Interviewer: The target is isochorismate-pyruvate lyase from Ruminiclostridium: MKEELEAVRAEIDNIDNIIVDSLVKRINCVLKVVKYKTSEEDVIGCDRVKIVLDKVRNKAIEAGGHEEMIVEIYKQIIDVLTDMQLEILRSRNE

The starting binder is a nanobody: QVQLVESGGGLVQAEGSLRLSCLVSGDLFSDAWMGWYRQAPGKQREFVARISSTGRTAYADSVRGRFTISKDNSKKTLYLQMGSLQPEDTAVYYCRLFYGDGYWGQGTQVTVSS

A model of the two together, with the target as the first chain:
Amino acid sequence: MKEELEAVRAEIDNIDNIIVDSLVKRINCVLKVVKYKTSEEDVIGCDRVKIVLDKVRNKAIEAGGHEEMIVEIYKQIIDVLTDMQLEILRSRNE
Amino acid sequence: QVQLVESGGGLVQAEGSLRLSCLVSGDLFSDAWMGWYRQAPGKQREFVARISSTGRTAYADSVRGRFTISKDNSKKTLYLQMGSLQPEDTAVYYCRLFYGDGYWGQGTQVTVSS
Repeated sequence: MKEELEAVRAEIDNIDNIIVDSLVKRINCVLKVVKYKTSEEDVIGCDRVKIVLDKVRNKAIEAGGHEEMIVEIYKQIIDVLTDMQLEILRSRNE
Repeated sequence: QVQLVESGGGLVQAEGSLRLSCLVSGDLFSDAWMGWYRQAPGKQREFVARISSTGRTAYADSVRGRFTISKDNSKKTLYLQMGSLQPEDTAVYYCRLFYGDGYWGQGTQVTVSS
């Protein structure tokens, strides 16, 4: 019982290494993309957000489910990175 | 179609308070980024505050600590609580909803007398 719990926690830790690495790479890509954006509408990008959320929903379905939880998590990722981009845009316009 | 209707503007003495409301008609409210902007006579429209689709907030430096943006999803209403008002806050205040090219309200006048 306790040993099985510790084994699952160790597996989660290994998965977290992959998640964190991928998120850092994603953040770096978004820092490159923001250079091409000139308005708040470009940054918030409602149409692009819908495309990304639809893609991650489908990826979750193909990976075995939990698609609504994955979409919820991705909304947070996108909102955090959108805030970062909006602050960069405002500092550029000074 | 989406419509934004601002209310709550008016004349207030310096150091006073106002709460602006923006009622949103249509189905876009719950997941949309929204914000408040203002335009004083002879100036460009400027950012005041925004709230993200997940509830994160940001403020212009000139209003941070004095103004609070919030949403009530059940009432489909965006709020701006304005405190410690100064004559420099005098402007037309606009509600904005970020969808496509964005939607703007018609604005509500806030006048702060000294």

Where does it sit?

Designer: On a largely acidic helical surface, including target E40, E41, D79, D83 and E87, with hydrophobic I44 and L86 among them. Numbering is sequential along each chain, not an antibody scheme. All structures and binding effects are computed, not measured, and may be mistaken.

Interviewer: Take R50Y/S52E/Y59R. Binder R50 forms salt bridges with target D83 and E87, S52 hydrogen-bonds to target D79, and Y59 grazes target R90. Does this candidate bind more tightly or more loosely?

Designer: More loosely, in the prediction, with no reliable placement. Removing a positive charge and adding a negative one probably suits this acidic patch poorly.

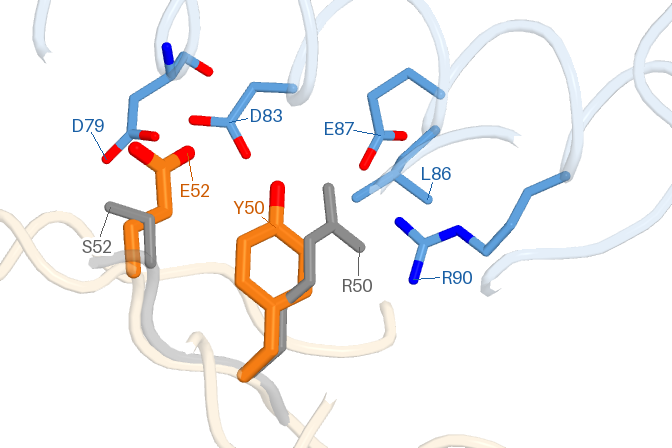
R50Y/S52E overlaid on the earlier pose, with old side chains gray, new ones orange, and target D79, D83 and E87 blue. Throughout, dashed lines are the polar contacts of just the one model drawn; only those that persist from model to model count as bonds in the text.

Interviewer: Binder S53 also hydrogen-bonds to target D79. Does S53H do anything?

Designer: Yes, it weakens predicted binding. The pose is uncertain, but histidine may be too bulky to replace serine's hydroxyl.

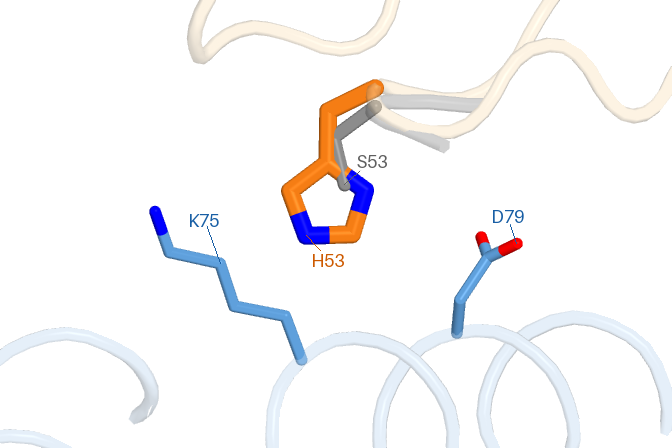
S53H with target K75 and D79.

Interviewer: Binder W33, in CDR1, lies against target I44, D79, T82, D83 and L86. How does W33Y affect binding?

Designer: Negatively, as modelled. No clear pose emerges; tyrosine's smaller ring probably cannot cover the same surface.

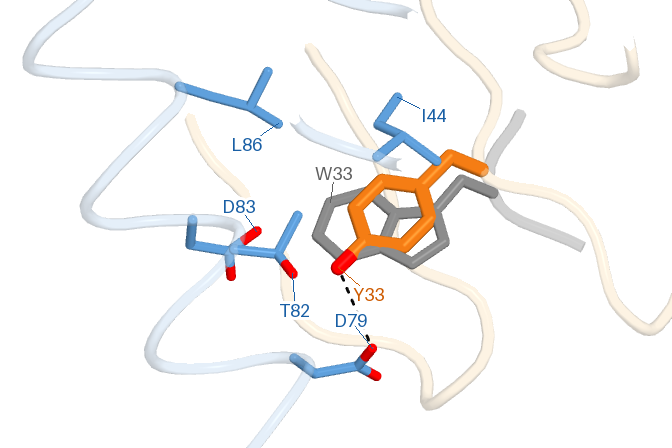
W33Y with target I44, D79, T82, D83 and L86.

Interviewer: S52E alone replaces a CDR2 serine bonded to target D79. Tighter or looser?

Designer: Looser is the prediction, without a dependable pose. Glutamate likely brings repulsion where serine offered a hydrogen bond.

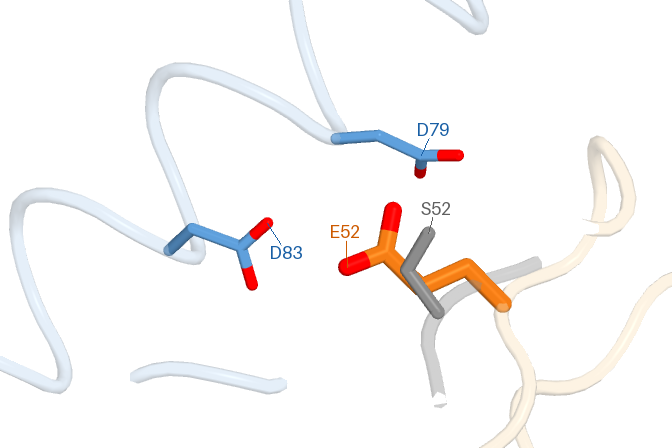
S52E with target D79 and D83.

Interviewer: In CDR3, binder F98 rests on target E40 and I44. Does F98V change anything?

Designer: Yes, it strengthens predicted binding and becomes the baseline. V98 contacts target E41 and I44, and binder Y99 gains a hydrogen bond to target K50. A smaller hydrophobic group may let the loop settle better.

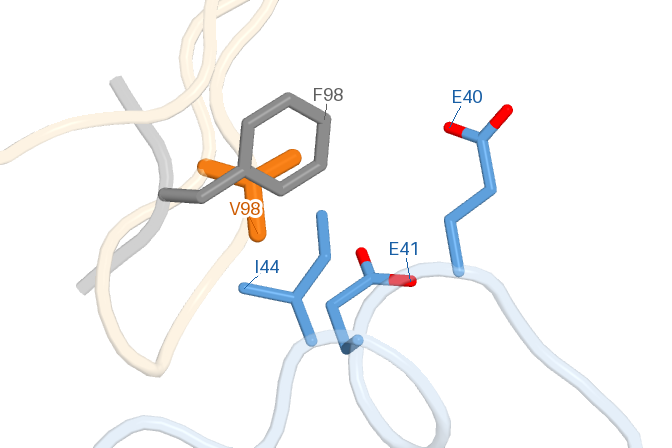
F98V with target E40, E41 and I44.

Interviewer: R50K/S52G/D101N changes the binder's partners for target D83, E87 and D79, plus an aspartate that brushes target E41. How does binding respond?

Designer: Very negatively, by prediction, leaving the placement unresolved. Lysine may miss arginine's hydrogen-bond geometry, and glycine has no hydroxyl, but their effects cannot be separated.

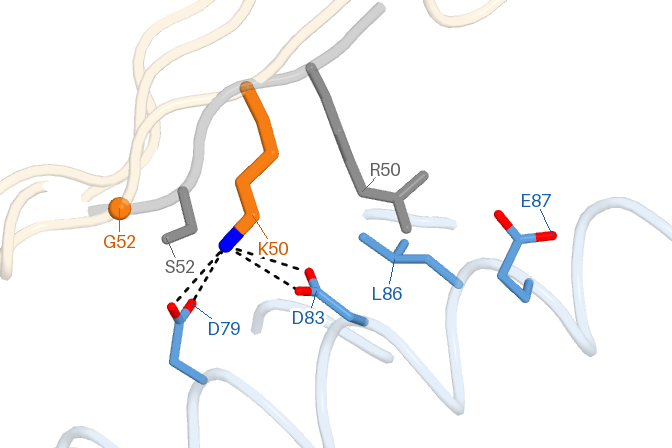
R50K/S52G with target D79, D83, L86 and E87.

Interviewer: W33Q/R50A/Y59E replaces the ring spanning target I44 and L86, the arginine bridging D83 and E87, and the tyrosine skimming R90. Tighter or looser?

Designer: Far looser, as computed, with no convincing pose. Losing broad packing and salt bridges together is a plausible cause.

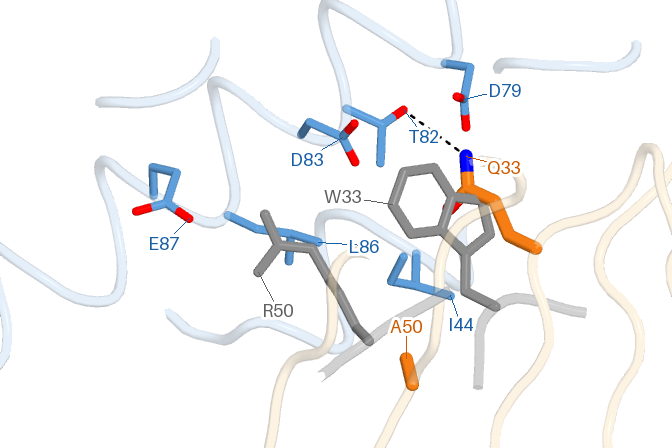
W33Q/R50A with target I44, D83, L86 and E87.

Interviewer: S52D puts a shorter acid in place of the serine bonded to target D79. Does it matter?

Designer: Yes, predicted binding weakens greatly. The geometry is uncertain, but both acids hurt on their own, suggesting repulsion from D79.

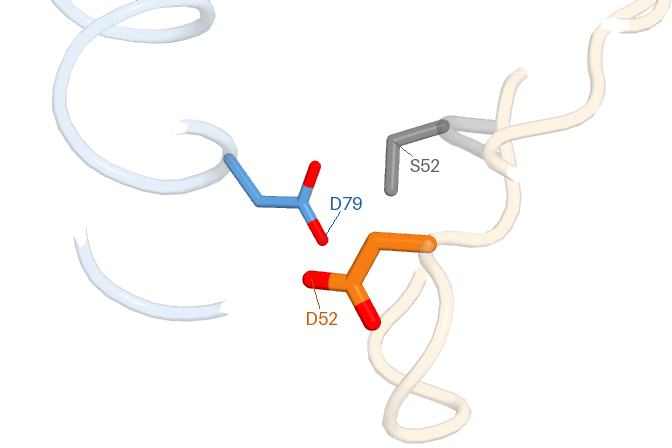
S52D with target D79.

Interviewer: Binder R96 pairs with target E40 and E41, while G100 lightly touches target E41 and C46. How does R96K/G100K affect binding?

Designer: Positively, in the prediction, so both mutations join F98V in the baseline. K96 keeps both salt bridges, K100 adds one to target D47, and binder Y37 gains packing against target E40. The added charge pair may explain it, though neither mutation is isolated.

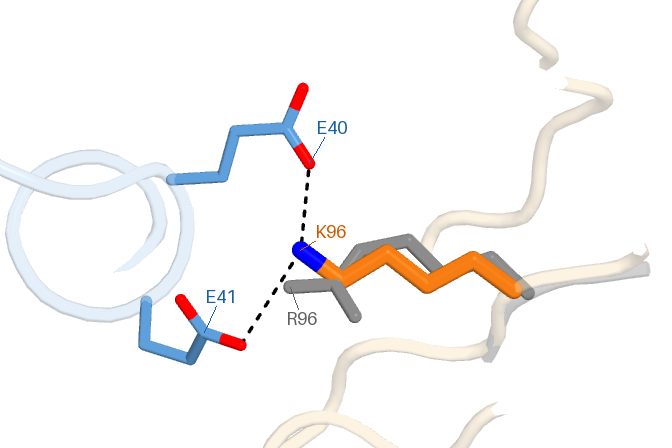
R96K with target E40 and E41.

Interviewer: Binder K96 now bridges target E40 and E41, and G102's backbone hydrogen-bonds to that E41. Is K96L/G102R tighter or looser?

Designer: Much looser, as modelled, and no trustworthy pose appears. Leucine cannot pair with those acids, and the added arginine apparently does not compensate.

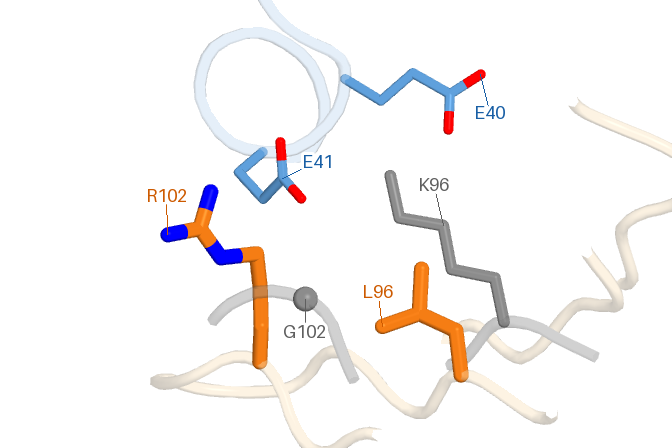
K96L/G102R with target E40 and E41.

Interviewer: Binder S52 and T54 hydrogen-bond to target D79, and V98 meets target E41 and I44. Does S52E/T54V/V98R do anything?

Designer: Yes, it sharply weakens predicted binding, with the pose undetermined. S52E already hurts alone, so the other mutations' roles remain unclear.

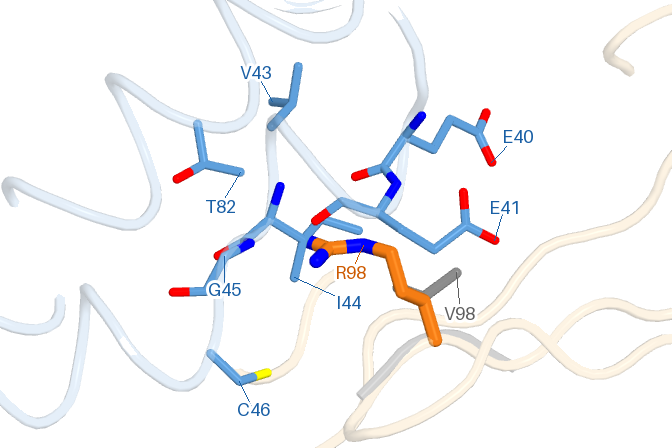
V98R overlaid on the earlier pose, with target E40, E41 and I44.

Interviewer: Binder D101 only grazes target E41, which G102 holds through its backbone. What is the effect of D101T/G102R?

Designer: Negative, by prediction. T101 stays marginal. R102 forms a salt bridge with target E41, but binder K96 loses its own, and Y37 loses its packing on target E40. The positive side chains may compete for the same acid.

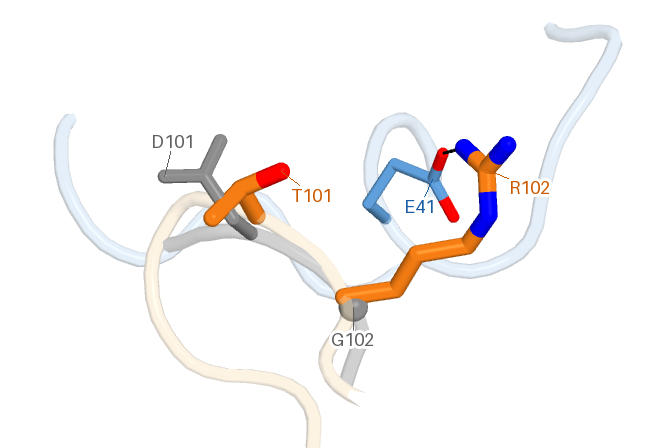
D101T/G102R with target E41.

Interviewer: Binder M34 has no steady target contact. T54 touches target Q76 and bonds to D79; Y99 touches target C46 and bonds to K50. Is M34L/T54M/Y99H tighter or looser?

Designer: Tighter, as predicted, and all three enter the baseline. L34 still lacks steady contact, M54 lies along target K75, Q76 and D79, and H99 stays against target C46. Both hydrogen bonds disappear. Binder R56 shifts its salt bridge from target D83 to D79, and K100 adds contact with target C46. Better packing may outweigh the lost bonds, but no single mutation can be credited.

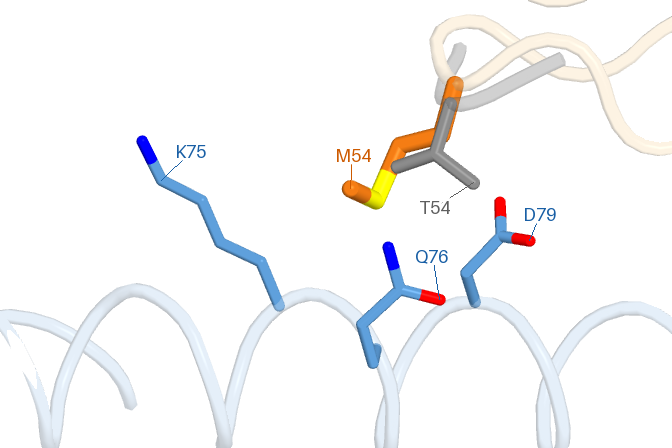
T54M with target K75, Q76 and D79.

Interviewer: Binder K96 pairs with target E40 and E41, and K100 with target D47. Does K96T/K100R make a difference?

Designer: Yes, modelled binding becomes far weaker. T96 makes no lasting contact, and R100 merely brushes target E41. Losing those salt bridges probably loosens CDR3.

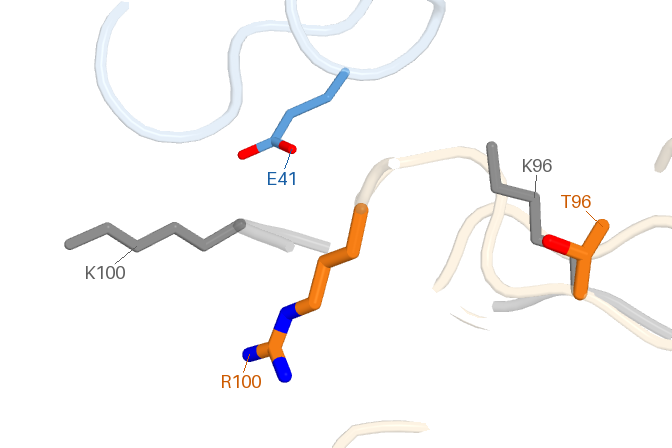
K96T/K100R with target E41, the old binder overlaid on the new pose.

Interviewer: R50D/S52Y reverses the charge facing target D83 and E87 and enlarges the residue bonded to D79. How is binding affected?

Designer: Very negatively, as computed. D50 pairs with target R90, and Y52 meets target I44 and T82. Binder W33 leaves target D79, T82 and D83 and picks up E40, suggesting a shift into a poorer fit.

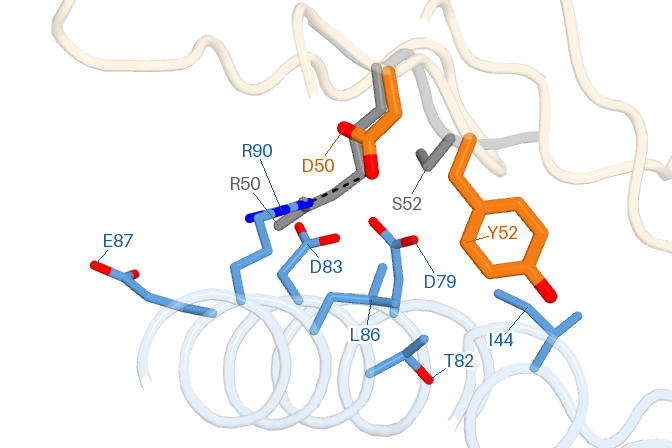
R50D/S52Y with target I44, D79, T82, D83, E87 and R90.

Interviewer: R50N/S52T puts neutral polar residues in place of those same partners for target D83, E87 and D79. Tighter or looser?

Designer: Far looser is the prediction, with no settled pose. Threonine keeps a hydroxyl, but asparagine cannot form salt bridges, which may be the greater cost.

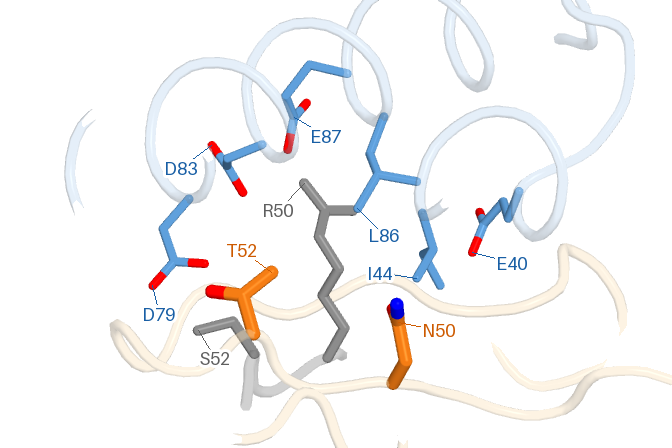
R50N/S52T with target D79, D83, L86 and E87.

Interviewer: Which design is best overall?

Designer: The one carrying M34L/T54M/R96K/F98V/Y99H/G100K. It is predicted to bind far better than the start, with moderate confidence in its interface: QVQLVESGGGLVQAEGSLRLSCLVSGDLFSDAWLGWYRQAPGKQREFVARISSMGRTAYADSVRGRFTISKDNSKKTLYLQMGSLQPEDTAVYYCKLVHKDGYWGQGTQVTVSS

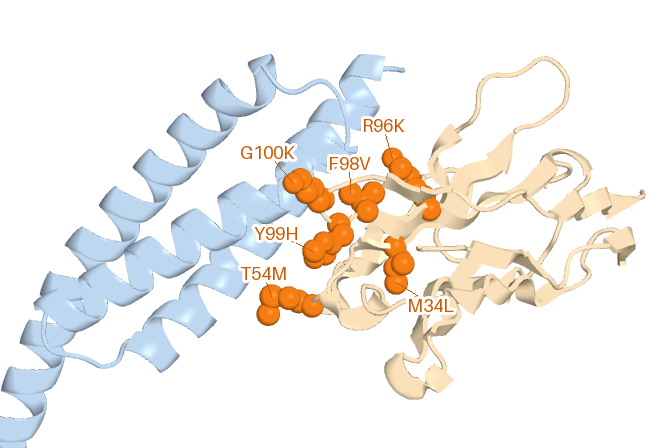
The final complex, target pale blue and binder pale orange, with changed side chains as orange spheres.

Interviewer: What does this target want from a binder?

Designer: The predictions favor positive side chains placed against its acids: binder R50 at target D83 and E87, R56 at D79, K96 at E40 and E41, and K100 at D47. They favor tryptophan at binder position 33 for broad packing, small serines at 52 and 53 near target D79, and compact valine at 98 against target I44. Binder M54 and H99 add packing, though their support comes from a combined change, while framework Y37 and F47 meet target E40 and R90 respectively.

They disfavor acids at binder position 52, histidine at 53 and smaller replacements for W33. Every candidate that replaces R50 or removes the charge at 96 also fares worse, always alongside other mutations. Even a new salt bridge may not help when it displaces an existing one.